# Substitutions in a minibinder against a Wzt C-terminal domain-containing protein

The target was a Wzt C-terminal domain-containing protein from Actinomycetota.

Target sequence: MPLRVSFELRDASGLLVAGSGHSLDDVGSVRFDVERLPLADGRFRLRLGLTDESGERVYHWLDDALDFIVYPAGDERGVVRLEGEWSGEEIGAQAERVGT

Starting minibinder: SPVYLILKRREPGAPPLPPARPVRREELDEEELAIVRRYEEAEDEDEPDYASIEFDVLLDESGDLYADVVLTMGGRGRLRFRIRRRR

Backbone model:
């Protein structure tokens, strides 16, 4: 029987910030791994689902049962934590000197 | 500094959490703070923001689908529960 497992992560306002799902041909085991979760600080809710392959027929949902918190606050703005680096030099780095 | 992932069960019928950013230490409840203290006391902080969800989809004796789910956070937080038909 084709089926789908899924999760949804929503912030306190109900905005869907992340989610994924996976289809199975029959009963079985699957795992979703995130090496480094890219969320900034916040309080989130985790929803889990078991549906048909299309997601239209819901066999079961687990909703409002799990709180998920990212702590502490940092310098990030928005819900995503980026692992970027700023680089470069100050504007006005000297033009190569000539004749001085 | 790393971020810590805190996972906890929500009591049925609990009020919605307020929108709370920034998440500050004084706003954590006792359970949440205890989890944070475990992270802070550990010196080998490998993958503190690692997360996984494992679904075991099964059939019960009546042939109804259900799933056993294990959630793992930072290698230290683990919750196990079951998704099944509601009444």
């Amino acid at each position: 029987m084709p089926l789908r497992v899924s999760f949804e992560l929503r912030d306190a306002s109900g905005l869907l910030v992340a989610g994924s799902g996976h289809s199975l041909d029959d009963v079985g085991s699957v795992r979703f791994d995130v090496e480094r979760l890219p969320l900034a600080d916040g309080r989130f809710r985790l929803r889990l689902g078991l549906t048909d392959e299309s997601g239209e027929r819901v066999y079961h949902w687990l909703d409002d049962a799990l709180d998920f918190i990212v702590y502490p606050a940092g310098d990030e703005r928005g819900v995503v934590r980026l692992e970027g680096e700023w680089s470069g030099e100050e504007i006005g780095a000297q033009a190569e000197r000539v004749g001085t | 500094s790393p971020v810590y992932l805190i996972l906890k069960r929500r009591e049925p019928g609990a009020p919605p959490l307020p929108p709370a950013r920034p998440v500050r230490r004084e706003e954590l409840d006792e359970e949440e703070l205890a989890i944070v203290r475990r992270y802070e006391e550990a010196e080998d902080e490998d993958e503190p923001d690692y997360a996984s969800i494992e679904f075991d989809v099964l059939l019960d004796e009546s042939g109804d689908l259900y799933a056993d789910v294990v959630l793992t956070m930072g290698g230290r937080g683990r919750l196990r529960f079951r998704i099944r038909r509601r009444r």

All structures and outcomes here were computed, and none was measured in an experiment.

## E27Y+E32K+A51V+R85E

Binder E27 hydrogen-bonded through backbone with target R43, and helix residue E32 formed a salt bridge with that arginine. A51 paired with the backbone of target V34, and R85 touched target H60.

Predicted affinity was far lower. V51 added packing against target L37 and E85 held on to H60, but Y27 and K32 made no lasting contact. Replacing both acids near an arginine, one with a positive charge, was the likeliest cause.

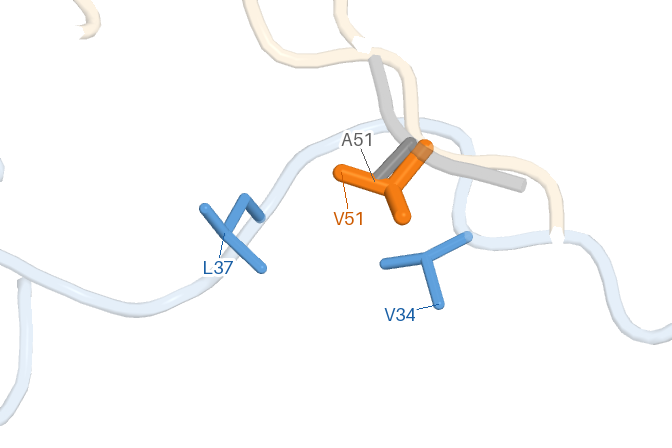
A51V by target V34 and L37, with the old side chain gray, the new orange and the target blue. Only one of the repeated predictions is pictured each time, with dashes for its possible hydrogen bonds; the text goes by what most predictions agree on, which may be fewer bonds.

## D49P+L58G

Binder loop residue D49 touched target R36 and L37 and formed a salt bridge with target R81. L58 only grazed target V27.

The mutant scored level with the incumbent, still the starting design. Proline kept the R36 and L37 contacts without the salt bridge. New bonds from the binder's N-terminus to target R81 and A73 may have compensated.

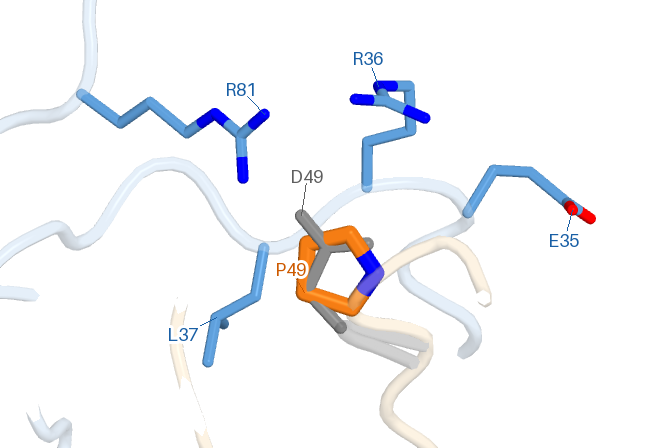
D49P with target E35, R36, L37 and R81.

## L59V+F81H

On the binder's strands, L59 rested against target V27, and F81 against target L48, L62 and L66.

Predicted binding was essentially unchanged. V59 drew back from V27 and the more polar H81 reached only L62, suggesting that the phenylalanine's broad contact was dispensable.

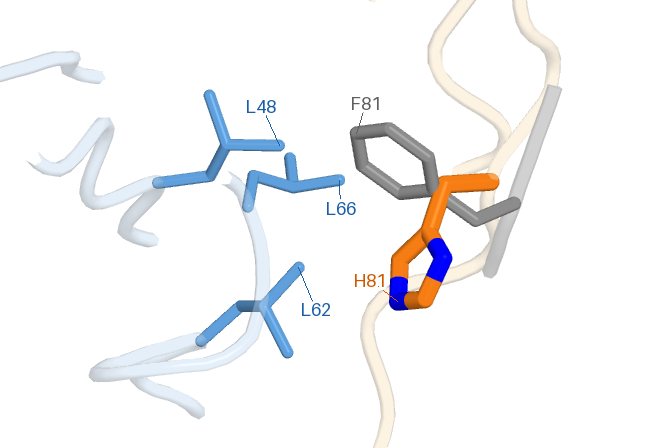
F81H beside target L48, L62 and L66.

## Y4R+R21A+D56A+R85K

Binder Y4 paired with target Y71, R21 formed a salt bridge with target D41, D56 hydrogen-bonded to target S29, and R85 touched target H60.

This mutant was a poorer predicted binder. R4 preserved the pairing, but the other three new residues scarcely reached the target. Their combined loss of polar contacts probably mattered.

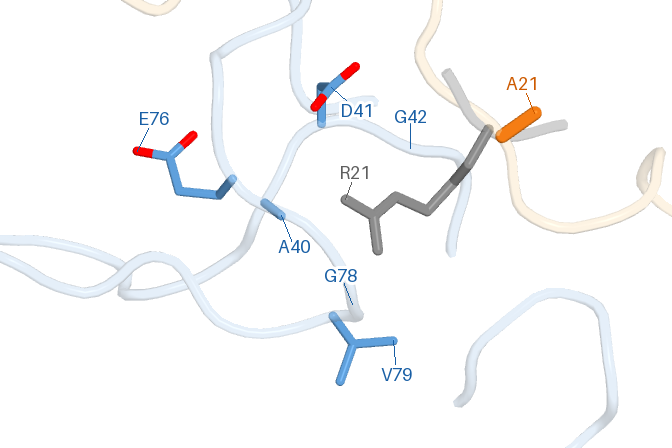
R21A near target D41, G42 and G78.

## A20S+Y50R+L58G+I83L

Binder loop residue Y50 hydrogen-bonded to target D33 and touched V34, while strand residue I83 lay against target L48 and H60. A20 and L58 were peripheral.

The modelled interface improved, and this mutant became the incumbent. R50 lay against target E35, a plausible charge match, though no salt bridge appeared. L83 traded L48 for target L62, and the binder's N-terminus gained contacts with target A73, G74 and R81. Binder R21 lost its salt bridge. No single substitution could be credited.

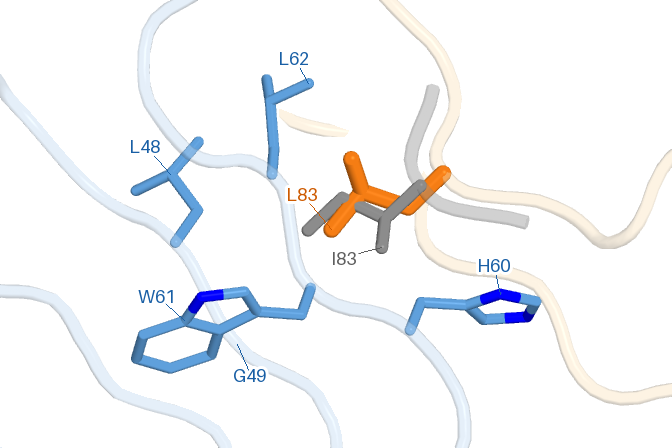
I83L among target L48, H60 and L62.

## E27D+F81I

Binder E27 still had its backbone-mediated bond with target R43, and F81 its contacts with target L48, L62 and L66.

The pair was predicted to boost binding and was carried into a new incumbent. D27 retained both the charge and the bond. I81 touched only L66, while binder L83 now reached L48. A smaller hydrophobic residue perhaps let its neighbor settle in, although the two substitutions were never separated.

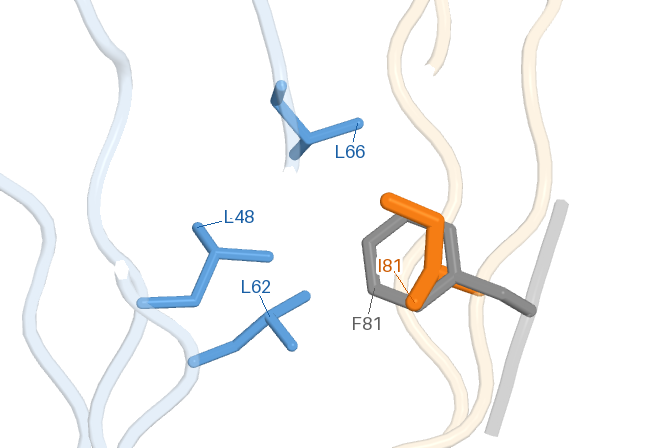
F81I with target L48, L62 and L66.

## L7K+R21I+V23M+E54L

Binder L7, in the first strand, leaned on target F68, and loop residue V23 on target D41, G42 and I69. E54 touched target R31, while R21 had become marginal.

The result was inferior by the score. M23 reached more of the target and L54 stayed against R31, but K7 gave up F68, and backbone pairing with target Y71 slipped from binder Y4 to V3. A charge at a hydrophobic position may have unsettled the strand.

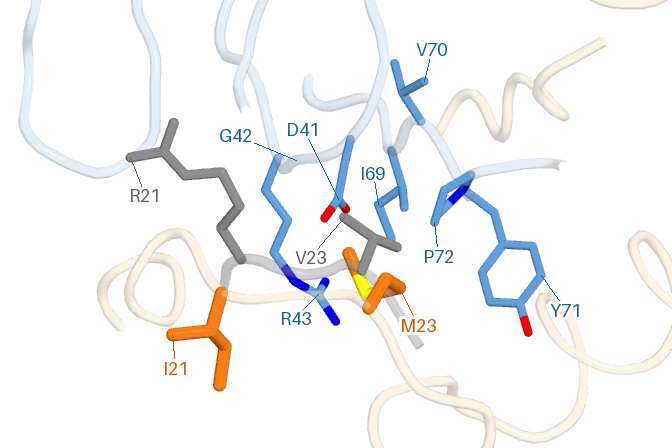
V23M and R21I near target D41, R43, I69 and Y71.

## P2S+I6V+P22N+L83A

Binder P2 bonded to the backbone of target A73 and G74, I6 paired with target I69, and P22 brushed target D41. L83 covered target L48, H60 and L62.

The modelled interface deteriorated. S2 and V6 kept their partners, but A83 fell short of L48. Reduced hydrophobic bulk could explain this, as could the flexibility from removing two prolines.

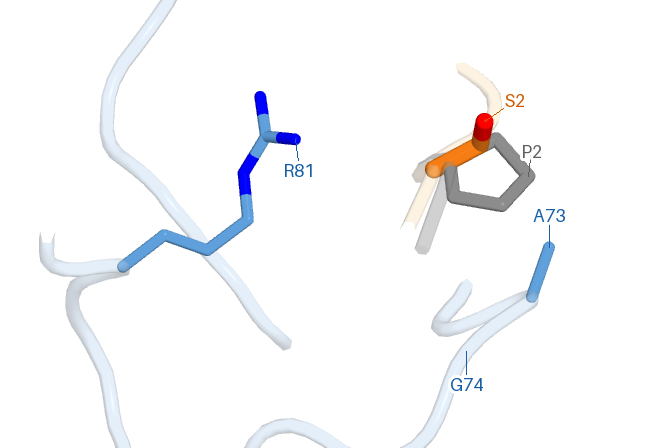
P2S beside target A73, G74 and R81.

## R10Y+R50Q

Binder loop residue R10 touched target D64 and bonded to the backbone of A65, despite the like charge of nearby target R45. R50 lay against target E35.

Predicted affinity fell. Y10 packed against R45, D64 and L66 but lost the backbone bond, while Q50 stayed by E35. Removing two positive charges beside acidic residues may have outweighed any relief from repulsion.

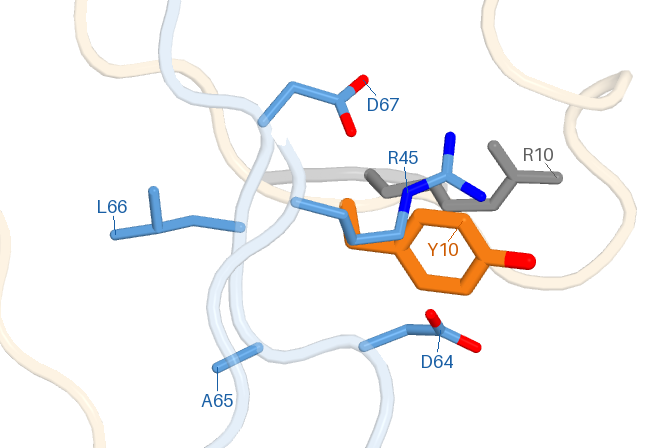
R10Y with target R45, D64, A65 and L66.

## S1P+S20N+D49P+R50Y

Binder S1 touched target G74 and R81, S20 was peripheral, and R50 met target E35. In this incumbent, D49 bridged to both target R36 and R81.

These substitutions were predicted to diminish binding. P1 disengaged, P49 lost both salt bridges, and Y50 returned to target D33. D49P had been tolerated earlier, so either its companions were responsible or the aspartate now mattered more.

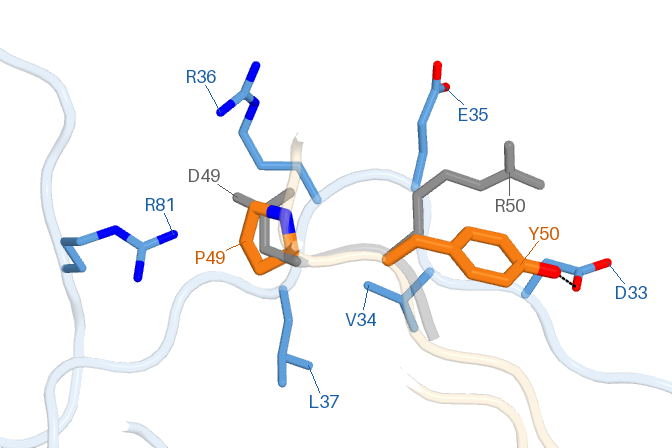
D49P and R50Y near target D33, E35, R36 and R81.

## L65P+R85A

Binder strand residue L65 packed against target M1, L3 and Y59 and made a backbone-mediated bond with target H60, which R85 now hardly touched.

The score stayed about the same. Proline, which has no backbone NH, lost the bond but kept the packing, and A85 met Y59. The bond was apparently expendable.

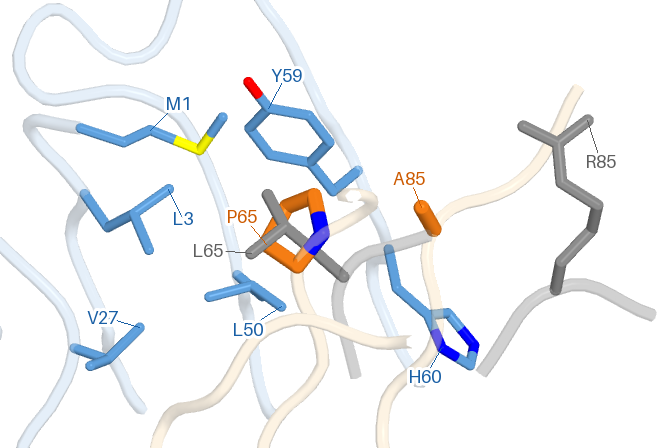
L65P and R85A by target M1, L3, Y59 and H60.

## L7E+D49S+I53K+R84S

Binder L7 touched target F68, D49 bridged to target R36 and R81, and R84 skimmed target H60. Strand residue I53 packed against target F7 and F32 and paired with the backbone of F32.

The mutant was a much poorer predicted binder. S49, K53 and S84 had no stable contacts, and E7 moved to target L66. Placing lysine against two phenylalanines, while also removing the salt bridges, probably loosened this edge of the interface.

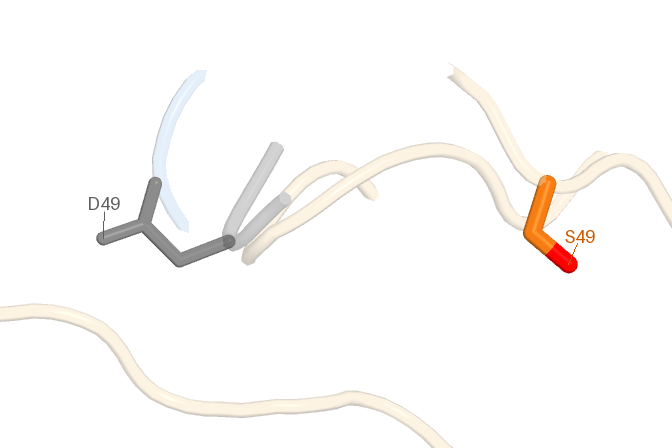
D49S, with the old binder overlaid on the new pose and no target residue near enough to draw.

## E32K+D49L+I53L+L83F

Binder E32 and D49 supplied salt bridges to target R43, R36 and R81. I53 sat against target F7 and F32, and L83 against target L48, H60 and L62.

The modelled interface deteriorated sharply. F83 kept its partners and L53 lost only the packing on F32, but K32 detached and L49 touched just target L37. The missing salt bridges offered the simplest explanation.

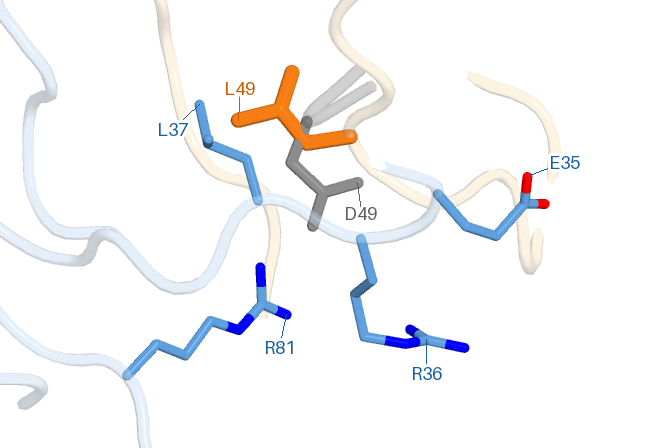
D49L with target R36, L37 and R81.

## V23F+E32K+E54R+R84Q

Binder V23 touched target D41, G42 and I69. E32 paired with target R43, E54 lay against target R31, and R84 was marginal.

Predicted affinity was lower. F23 retained only I69, K32 again disengaged, and R54 put a positive charge beside R31. Both charge reversals likely hurt. The pairing with target Y71 also slipped, as it had in the mutant carrying M23.

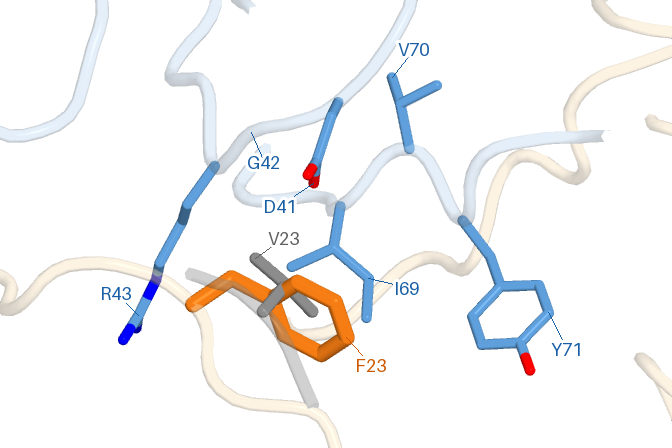
V23F near target D41, G42 and I69, with the old binder overlaid on the new pose.

## E11P+R85A

Binder loop residue E11 had no persistent target contact, and R85 only brushed target H60.

The mutant was neither superior nor inferior by the score. P11 stayed clear and A85 again touched target Y59, consistent with both positions contributing little.

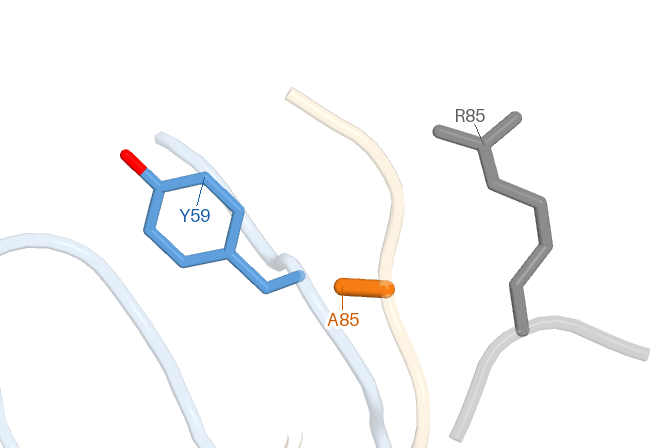
R85A beside target Y59, with the old binder overlaid on the new pose.

## L5G+P19A

Binder strand residue L5 packed against target L37, F68 and V70, while P19 grazed target A12.

Predicted affinity held steady, even though G5 gave up nearly all that packing. The contacts did not explain this tolerance.

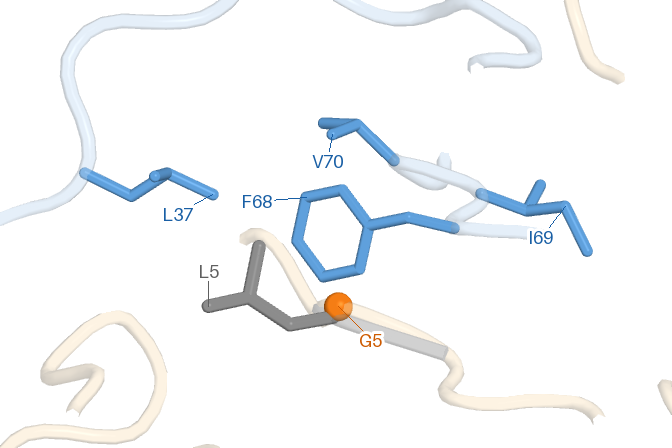
L5G with target L37, F68, I69 and V70.

## Y4S+L7A

In the binder's first strand, Y4 paired with target Y71 and packed against it and A73. L7 touched target F68.

This was a poorer predicted binder. S4 kept Y71 but lost A73, A7 swapped F68 for target L66, and binder E32 lost its salt bridge. The smaller side chains probably supported the strand less well.

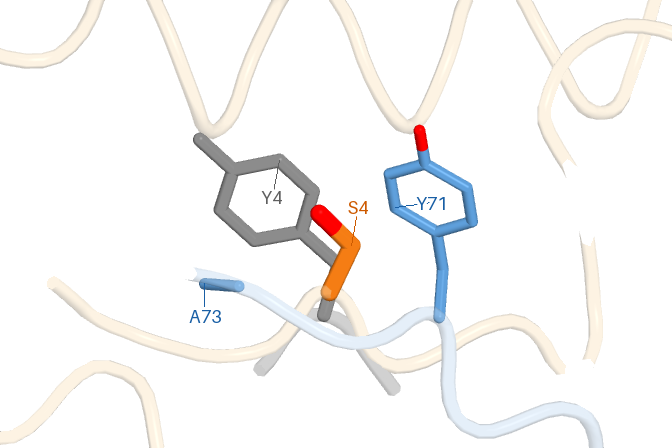
Y4S beside target Y71 and A73.

## What the predictions favor for this target

The best design was the last incumbent, which differed from the start by A20S+E27D+Y50R+L58G+F81I+I83L.

Final minibinder: SPVYLILKRREPGAPPLPPSRPVRREDLDEEELAIVRRYEEAEDEDEPDRASIEFDVGLDESGDLYADVVLTMGGRGRLRIRLRRRR

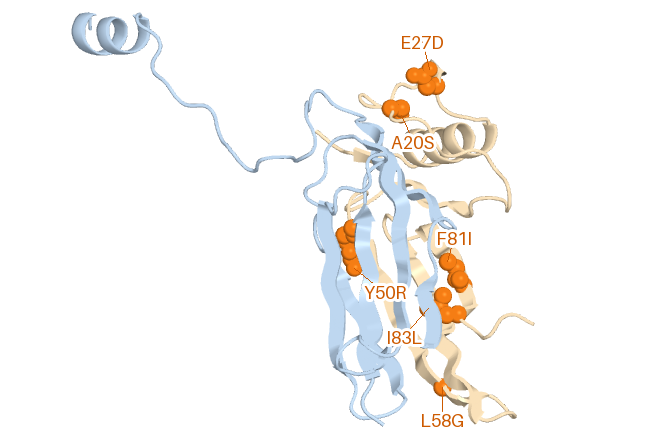
The final complex, with the target pale blue, the binder pale orange and substituted side chains as orange spheres.

The modelled interface rested on two runs of backbone pairing: binder residues 4–8 along target D67–Y71, and binder residues 51–57 along target G28–V34. The predictions favored hydrophobic side chains there, notably binder L7 against target F68 and I53 against target F7 and F32. Medium-sized aliphatic residues at binder 81 and 83 suited the patch around target L48, L62 and L66.

Around these contacts, the predictions favored complementary charge: acids at binder 27 and 32 near target R43, probably D49 between target R36 and R81, and arginines at binder 10 and 50 near target D64 and E35.

The substitutions to avoid were E32K, charges at binder 7 or 53, and larger residues at binder 23, while positions 5, 11, 65 and 85 tolerated the replacements in mutants that scored level. Because every mutant combined several substitutions, each of these preferences remains an inference.